Side-chain edits in a nanobody designed against a putative acetyltransferase

The target was a putative GCN5-related N-acetyltransferase from Flavobacteriales.

Target sequence: MTIIPKKFSKLDIPIRVAWINDERINKSMSFSLPASIEATEAWFVNNIGNTKRADFSFFNEFGELIAMGGFTNINQQSQNAEFYIMVNPNMQGKGIGKQVSIWLFNYGFSVVKLNKIYLYTDDDNIKAYNIYEKAGFVLEGTLRQHHFRKNTWTNKRFYGLLRAEWNTKHWKKNIYNEV

Starting nanobody, numbered sequentially along the chain: QVQLVESGGALVQPGGSLRLSCAASGFTFSTYVMRWYRQAPGKEREWVAAIAYDADFITYEDSVKGRFTISRDDARNTVYLQMNSLKPEDTAVYYCAAANIFKVTGTDPEKNVDHWGQGTQVTVSS

A model of the two together, with the target as the first chain:
């Protein structure tokens, strides 16, 4: 699939708000809900020139928005950042998440010059953490009762991926062959 | 009532130029991806060019790159296709298409089109 990355723009805000408010997106993420156009516009303006984030929209060649993602909490001195991704909720299960993640990891290590990429996922999100483990992410800890949802406390897993680990061919091949 | 109306199709000689227009009415133009498609006699309809709601996002089918230019004017609810260096193989009916950015489902972009124009005939003949 052709993936065309662009820096997140003001014009992407209505779709970003719609995705954040979609249960297929927000049930595994800690957003303040509901997201609003006005709050997201204010957030966008406040992030102009912010070097601690890199936010992207991903299109196919037909102009359809297929994913959003990027890095938060970019620490220039420690060379690490948190990774996030949202796949178009109407296009899930099509390998988009894996393709976009590969692009983002390459961007993070080669352009942002990160040493480490990290992420959090709920302990009961077996599909997500299995994908990241196959990508070469290493479980570094379990944050006990770190997320409250569905009237219960759940653990979060903390995963890290180092630049040296990403440079190996084996797990790039494994991530690319997943569904 | 929703309408897409193409205009500008004509008979031209090879190497000539045409500008197609597609005037839209009855919907919020700025929330749509606009595309041009074409259908030659006896062939399936094929994608030609796309311009997203972000007018800086523009893509072309390989055989028209460098010859065709898509643009949009949201104030006039109009999308354009400037066609230069026309070839006999560009002969087709050209269709304007609009796809709502909030209704994209599946991976078949033609099935995501909400609105089609009736088409305008372009004939490139020596």
């Amino acid at each position: 699939m052709t993936i065309i990355p662009k820096k997140f723009s003001k014009l992407d805000i209505p779709i970003r708000v719609a995705w954040i408010n979609d249960e297929r997106i927000n049930k595994s993420m800690s957003f303040s809900l509901p997201a609003s156009i006005e709050a997201t516009e204010a957030w966008f303006v406040n992030n102009i020139g912010n070097t601690k984030r890199a936010d992207f929209s991903f299109f196919n060649e037909f102009g359809e928005l297929i994913a959003m993602g990027g890095f938060t909490n970019i620490n220039q001195q420690s060379q690490n950042a948190e990774f996030y991704i949202m796949v178009n909720p109407n296009m899930q299960g099509k390998g988009i998440g894996k393709q976009v993640s590969i692009w983002l990891f390459n961007y993070g290590f080669s352009v942002v010059k990160l040493n480490k990429i990290y992420l959090y996922t709920d302990d009961d999100n077996i599909k997500a953490y299995n994908i990241y483990e196959k990508a070469g992410f290493v479980l570094e800890g379990t944050l006990r009762q770190h997320h409250f949802r569905k009237n219960t406390w759940t653990n979060k897993r903390f995963y890290g991926l180092l630049r040296a680990e990403w440079n190996t061919k084996h797990w790039k091949k494994n991530i690319y062959n997943e569904v | 009532q929703v309408q897409l109306v193409e205009s500008g199709g004509a008979l031209v000689q090879p190497g000539g130029s045409l500008r197609l227009s597609c005037a839209a009415s009855g919907f919020t133009f700025s929330t749509y991806v606009m595309r041009w498609y074409r259908q030659a006699p006896g062939k399936e309809r094929e994608w030609v060019a796309a311009i997203a709601y972000d007018a800086d996002f523009i893509t072309y089918e390989d055989s028209v790159k460098g010859r065709f230019t898509i643009s949009r004017d949201d104030a006039r609810n109009t999308v354009y296709l400037q066609m230069n260096s026309l070839k006999p193989e560009d002969t087709a009916v050209y269709y304007c298409a609009a796809a709502n950015i909030f209704k994209v489902t599946g991976t078949d972009p033609e099935k995501n089109v909400d609105h089609w124009g009736q088409g305008t005939q372009v004939t490139v003949s020596s």

None of these binders was made or tested; all structures and binding effects are computed predictions.

The first step made the edit p.Val104Asn in the binder's CDR3, and predicted affinity fell relative to the parent sequence, meaning the best design so far. Valine had rested against target Glu64 while its backbone hydrogen-bonded to target Asn90. The variant could not be placed reliably on the target, so a preference for a nonpolar side chain here was only an inference. Valine was kept.

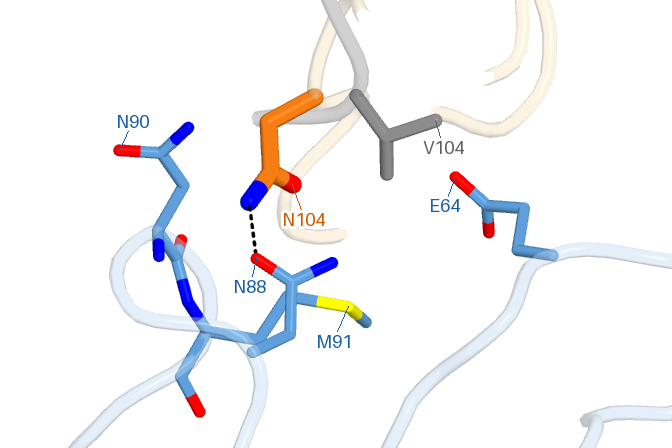
The p.Val104Asn edit, with the old side chain in gray, the new one in orange, and target Glu64, Asn88, Asn90 and Met91 in blue. Only one of the repeated predictions is pictured each time, with dashes for its possible hydrogen bonds; the description keeps to bonds found in a majority of the models.

The next edit, p.Pro109Leu in CDR3, was likely a setback. The compact proline ring had lain against target Phe62, whereas the leucine variant had no dependable binding geometry. Leucine can pair well with an aromatic ring, but it may have been too bulky for this site. The edit was dropped.

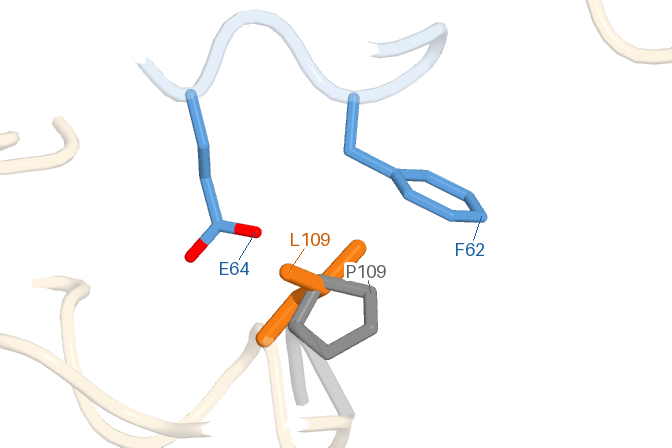
The p.Pro109Leu edit beside target Phe62 and Glu64.

Applied to the same loop, p.Thr107Lys was predicted to be detrimental to binding. Threonine had touched target Lys94, so the edit would have brought a positive charge close to another. Repulsion was a plausible cause, although the modelled complex was too uncertain to show it. The parent sequence stood.

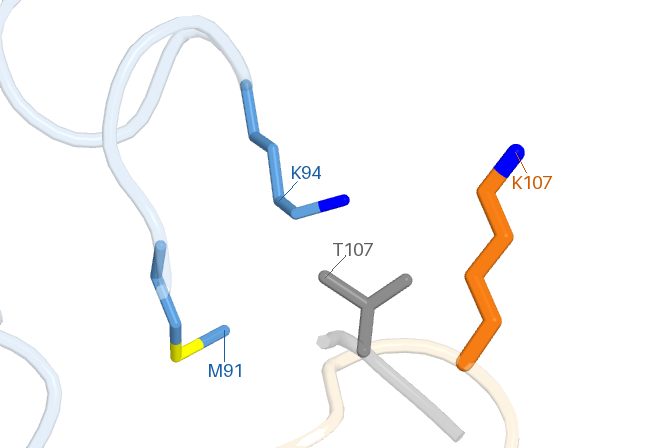
The p.Thr107Lys edit with target Met91 and Lys94.

The expected effect of p.Val33Ile, in CDR1, was a large gain in affinity. Valine had reached only target Gly63, while isoleucine, one carbon larger, reached Glu64 as well. Elsewhere, binder Thr107 gained a contact with target Met1. Glycine leaves the backbone open to close approach, and the longer side chain probably filled the space over this loop better. The variant became the parent sequence.

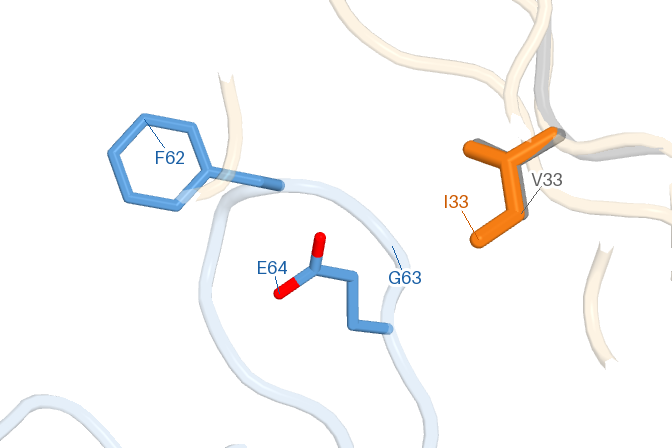
The p.Val33Ile edit with target Phe62, Gly63 and Glu64.

The fifth step evaluated p.Asp56Ile in CDR2, and the result was modelled as a looser binder than the parent sequence. Both side chains only grazed target Lys6, and binder Asp54 even gained a salt bridge to that lysine. The contacts did not explain the loss, and aspartate was retained.

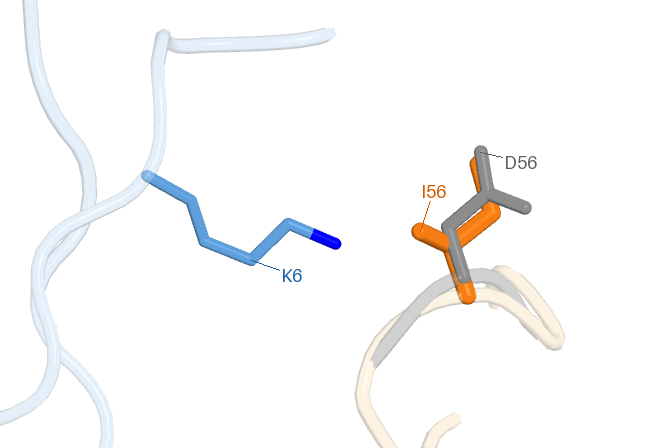
The p.Asp56Ile edit beside target Lys6.

Set against the parent sequence, p.Phe102Leu in CDR3 was equivalent in predicted binding. Phenylalanine had spanned Pro14, Ile15 and Ala18 on a target helix, while leucine touched only Ile15. The wider reach of the ring apparently added little as long as a hydrophobic contact with Ile15 remained. The edit was not adopted at this step.

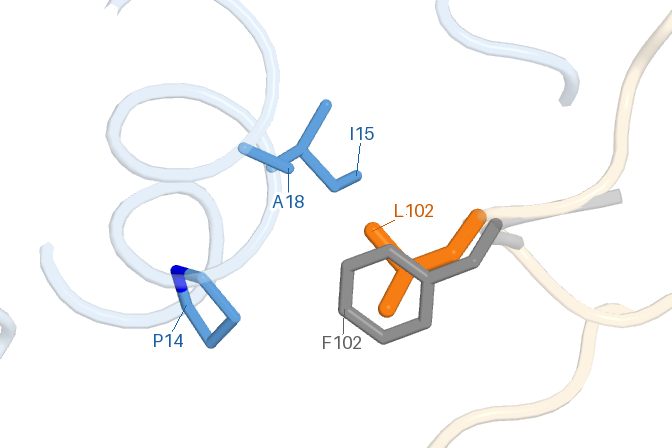
The p.Phe102Leu edit with target Pro14, Ile15 and Ala18.

For the variant combining p.Arg35Asn in CDR1 with p.Pro109Ile in CDR3, predicted affinity fell steeply. Arginine had formed a salt bridge with target Glu64, and had both leaned on target Phe62 and hydrogen-bonded to its backbone. Proline had touched that same phenylalanine. No trustworthy complex emerged for the variant. A short, neutral asparagine could not replace the salt bridge, and isoleucine may have crowded its site, but the two effects could not be separated. Both edits were dropped.

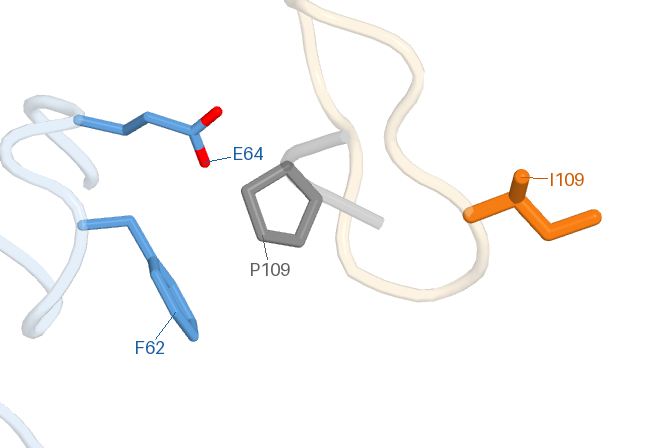
The p.Pro109Ile edit, with the variant laid onto the earlier design's pose, beside target Phe62 and Glu64.

In the eighth step, p.Gly106Ser in CDR3 was likely an improvement. Glycine had made a backbone-to-backbone hydrogen bond with target Asn90; serine gave this up and only brushed target Glu64 and Met91. Meanwhile, the backbone of binder Val104 switched its hydrogen bond from target Asn90 to Asn88, and binder Arg35 gained packing against Glu64. Serine allows fewer backbone conformations than glycine, so the benefit may have come from a reseating of the loop. Ser106 joined Ile33 in the parent sequence.

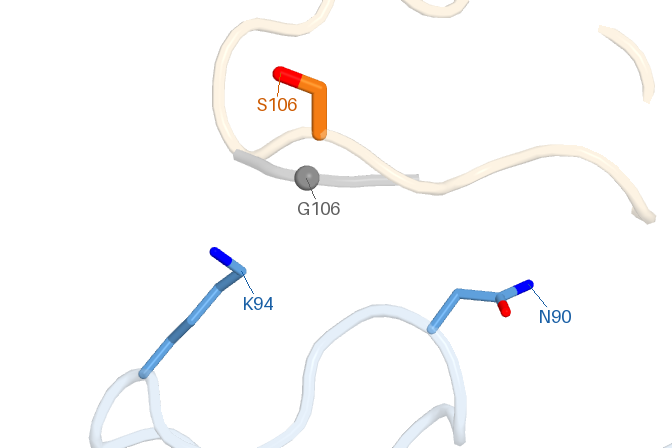
The p.Gly106Ser edit with target Asn90 and Lys94.

Applied to this new parent sequence, p.Phe102Ile was predicted to impair binding. The CDR3 residue lost its packing against target Pro14, Ile15 and Ala18, and instead made a backbone hydrogen bond to target Asn90. Leucine, an isomer of isoleucine, had kept the Ile15 contact at no evident cost, which suggested that branching next to the backbone made the helix harder to reach. The edit was discarded.

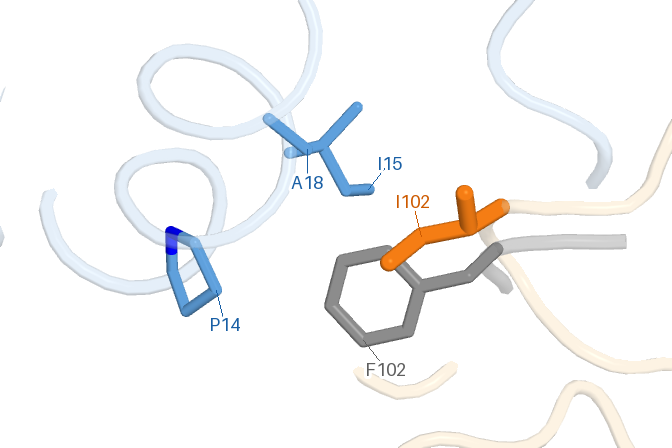
The p.Phe102Ile edit with target Pro14, Ile15 and Ala18.

The computed effect of p.Arg35Leu on affinity was strongly detrimental. In the parent sequence, this CDR1 arginine lay against target Phe62 and Glu64, hydrogen-bonding to the backbone of the first and pairing with the charge of the second. Leucine offered hydrocarbon surface but neither polar interaction, which probably accounted for the loss, though the variant's position on the target was unresolved. Arginine stayed.

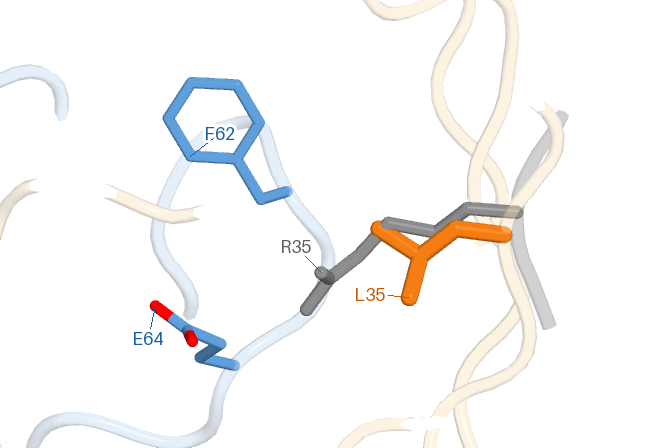
The p.Arg35Leu edit beside target Phe62 and Glu64.

The eleventh step evaluated p.Tyr53Phe in CDR2, and the result was modelled as a far looser binder. Tyrosine had nestled against target Leu11, Ile15 and Phe59 while hydrogen-bonding to Asp12. Without the hydroxyl, the ring kept only Leu11, suggesting that the polar bond had held it in place on the hydrophobic patch. Other binder residues shifted too: Arg35 lost its packing on target Glu64, Phe102 lost target Ala18, Val104 returned from target Asn88 to Asn90, and Trp47 gained target Glu61. Tyrosine was kept.

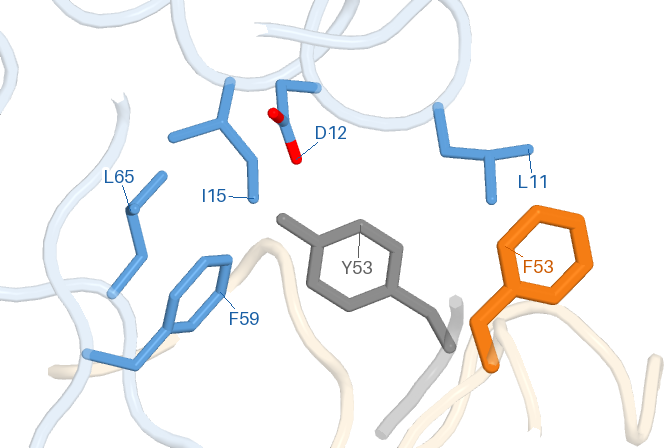
The p.Tyr53Phe edit among target Leu11, Asp12, Ile15, Phe59 and Leu65.

Compared with the parent sequence, p.Arg35Tyr gave much weaker predicted binding. Tyrosine is large and can donate a hydrogen bond, yet no reliable arrangement replaced the one arginine had made with target Phe62 and Glu64. Every replacement tried at this CDR1 position lacked a positive charge, which pointed to the salt bridge, perhaps together with arginine's flexible reach, as the feature that mattered. The edit was rejected.

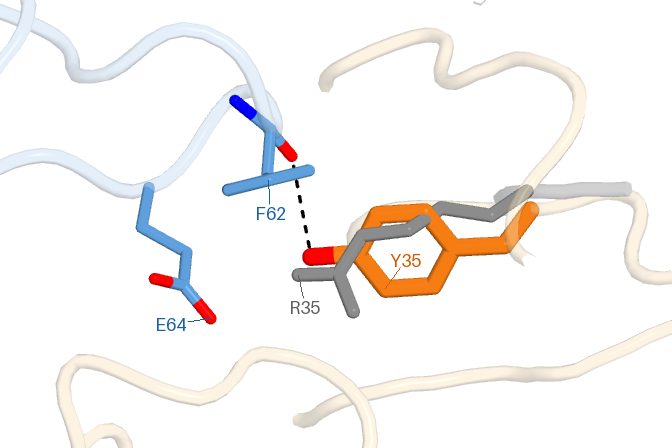
The p.Arg35Tyr edit beside target Phe62 and Glu64.

For the p.Val104Thr variant, predicted affinity declined. Threonine has nearly the shape of valine, and this CDR3 residue still touched target Glu64 and hydrogen-bonded to target Asn88. With the partners unchanged, the cost may have lain in partly burying a hydroxyl where a methyl group had been. The parent sequence was unchanged.

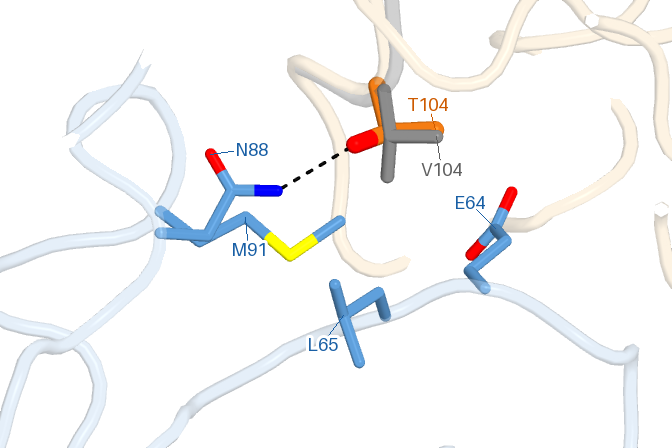
The p.Val104Thr edit with target Glu64, Leu65, Asn88 and Met91.

At the neighbouring CDR3 position, p.Thr105Ser was likely a wash. Serine rested against target Asn90 as threonine had, so the methyl group that distinguishes them seemed to contribute little. Threonine remained.

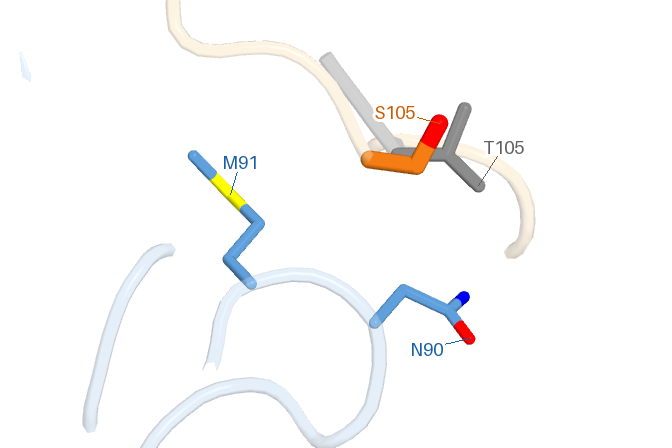
The p.Thr105Ser edit with target Asn90 and Met91.

Applied further along the loop, p.Pro109Gly was predicted to be neutral for binding. Proline's packing against target Phe62 gave way to glancing contacts with Phe62 and Glu64, and binder Thr107 lost touch with target Lys94. Taken with the leucine result, this suggested that the position tolerated removal of a side chain better than added bulk. Proline was retained.

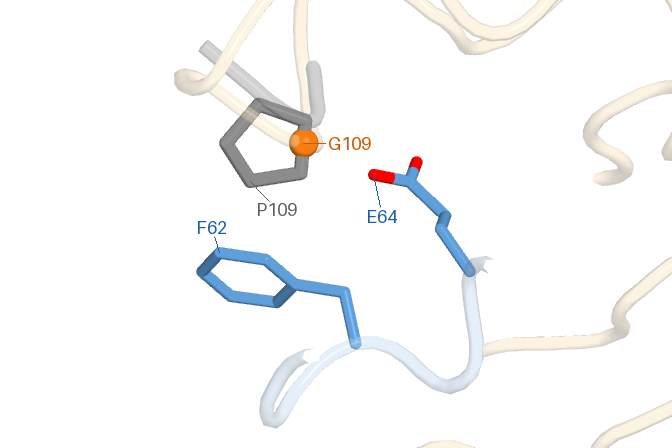
The p.Pro109Gly edit beside target Phe62 and Glu64.

The joint effect of p.Ile33Val in CDR1 and p.Pro109Val in CDR3 was a large drop in expected affinity. Binder residue 33 kept target Gly63 but lost Glu64, while residue 109 kept target Phe62 and added Glu64. Binder Arg35 and Tyr53 lost their packing against target Glu64 and Ile15, respectively, and binder Asp54 came close to the like charge of target Asp12. Undoing the favorable fourth step probably contributed, but the share due to p.Pro109Val was unknown. Neither edit was carried forward.

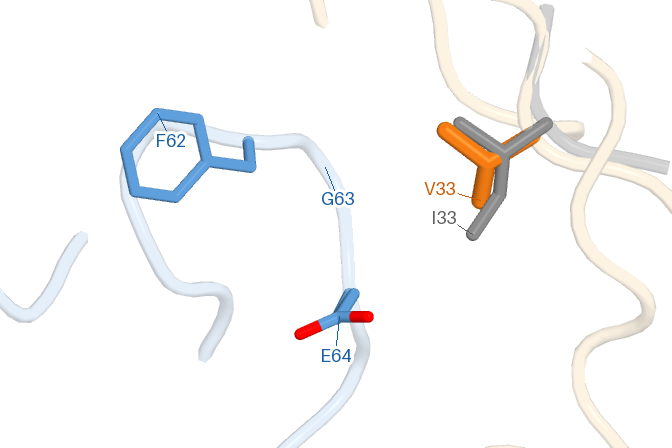
The p.Ile33Val edit with target Phe62, Gly63 and Glu64.

The seventeenth step evaluated p.Val104Asn again, now alongside binder Ile33 and Ser106, and the result was modelled as a much looser binder than the parent sequence. Asparagine still touched target Glu64, but its backbone hydrogen bond went to target Asn90 instead of Asn88, and binder Thr105 lost its contact with Asn90. Like the earlier asparagine and threonine variants, this was consistent with a site that penalized polar side chains. Valine stayed.

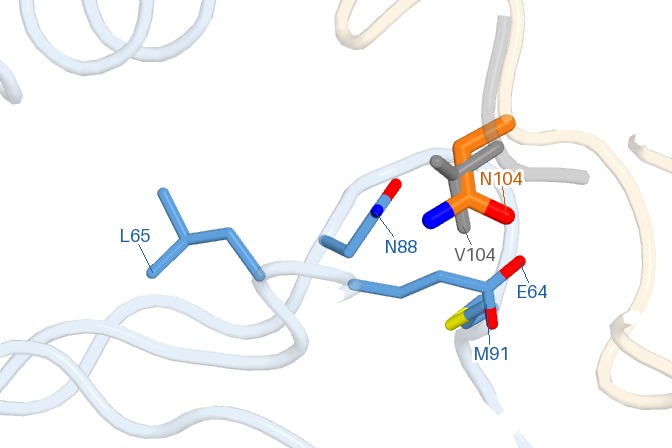
The p.Val104Asn edit with target Glu64, Leu65, Asn88 and Met91.

Against the parent sequence, the pairing of p.Phe57Val in CDR2 with p.Phe102Leu in CDR3 gave stronger predicted binding. Phe57 had covered target Ile4, Phe59 and Gly63, whereas valine touched target Lys6 and Phe59. Leu102 again kept only Ile15 on the target helix. Binder Ala52 now reached target Gly63 and binder Asp56 formed a salt bridge with Lys6, although binder Arg35 lost its packing on target Glu64. A smaller residue at position 57 may have let CDR2 settle closer. However, p.Phe57Val was never tried alone, and p.Phe102Leu had been tried alone only in an earlier parent sequence, so the gain belonged to the pair. Both were kept.

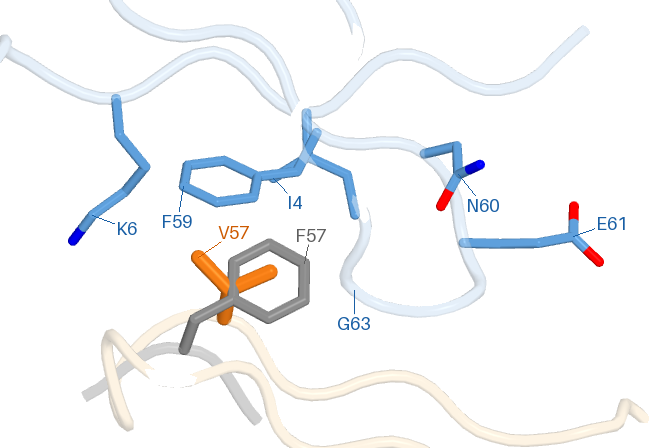
The p.Phe57Val edit among target Ile4, Lys6, Phe59, Asn60, Glu61 and Gly63.

The best design overall carried p.Val33Ile, p.Phe57Val, p.Phe102Leu and p.Gly106Ser. It was predicted to bind far better than the starting nanobody, and its interface was modelled with confidence.

Final sequence: QVQLVESGGALVQPGGSLRLSCAASGFTFSTYIMRWYRQAPGKEREWVAAIAYDADVITYEDSVKGRFTISRDDARNTVYLQMNSLKPEDTAVYYCAAANILKVTSTDPEKNVDHWGQGTQVTVSS

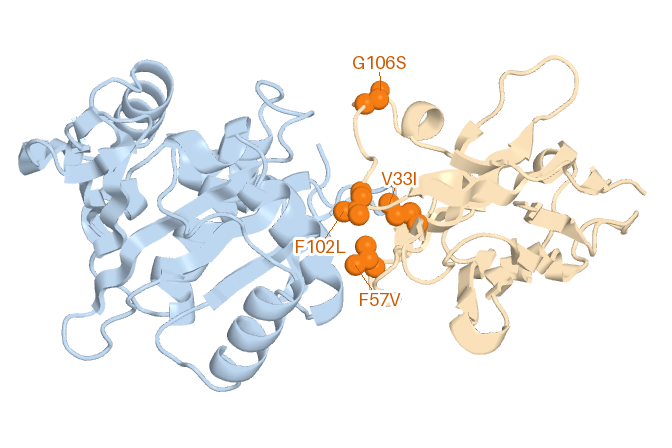
The whole final complex, with the target in pale blue, the binder in pale orange, and the side chains that differ from the start as orange spheres.

The predictions favored a binder that fitted closely around the target loop from Glu61 to Glu64. Arginine at binder position 35 supplied a salt bridge to target Glu64 and a hydrogen bond to the backbone of target Phe62, and isoleucine at position 33 served much better than valine. Binder Trp47, Ala50, Thr59 and Asn112 also met this loop but were never varied. At the target patch formed by Leu11, Ile15 and Phe59, the predictions favored tyrosine at binder position 53, with its hydroxyl available to target Asp12.

Elsewhere on the binder, they favored nonpolar valine at 104, serine over glycine at 106, aspartate over isoleucine at 56, and valine at 57 together with leucine at 102. Serine at 105 and glycine at 109 were tolerated without benefit. The changes to avoid, on these predictions, were an uncharged residue at 35, loss of the hydroxyl at 53, isoleucine at 102, a polar side chain at 104, lysine at 107 near target Lys94, and added bulk at 109.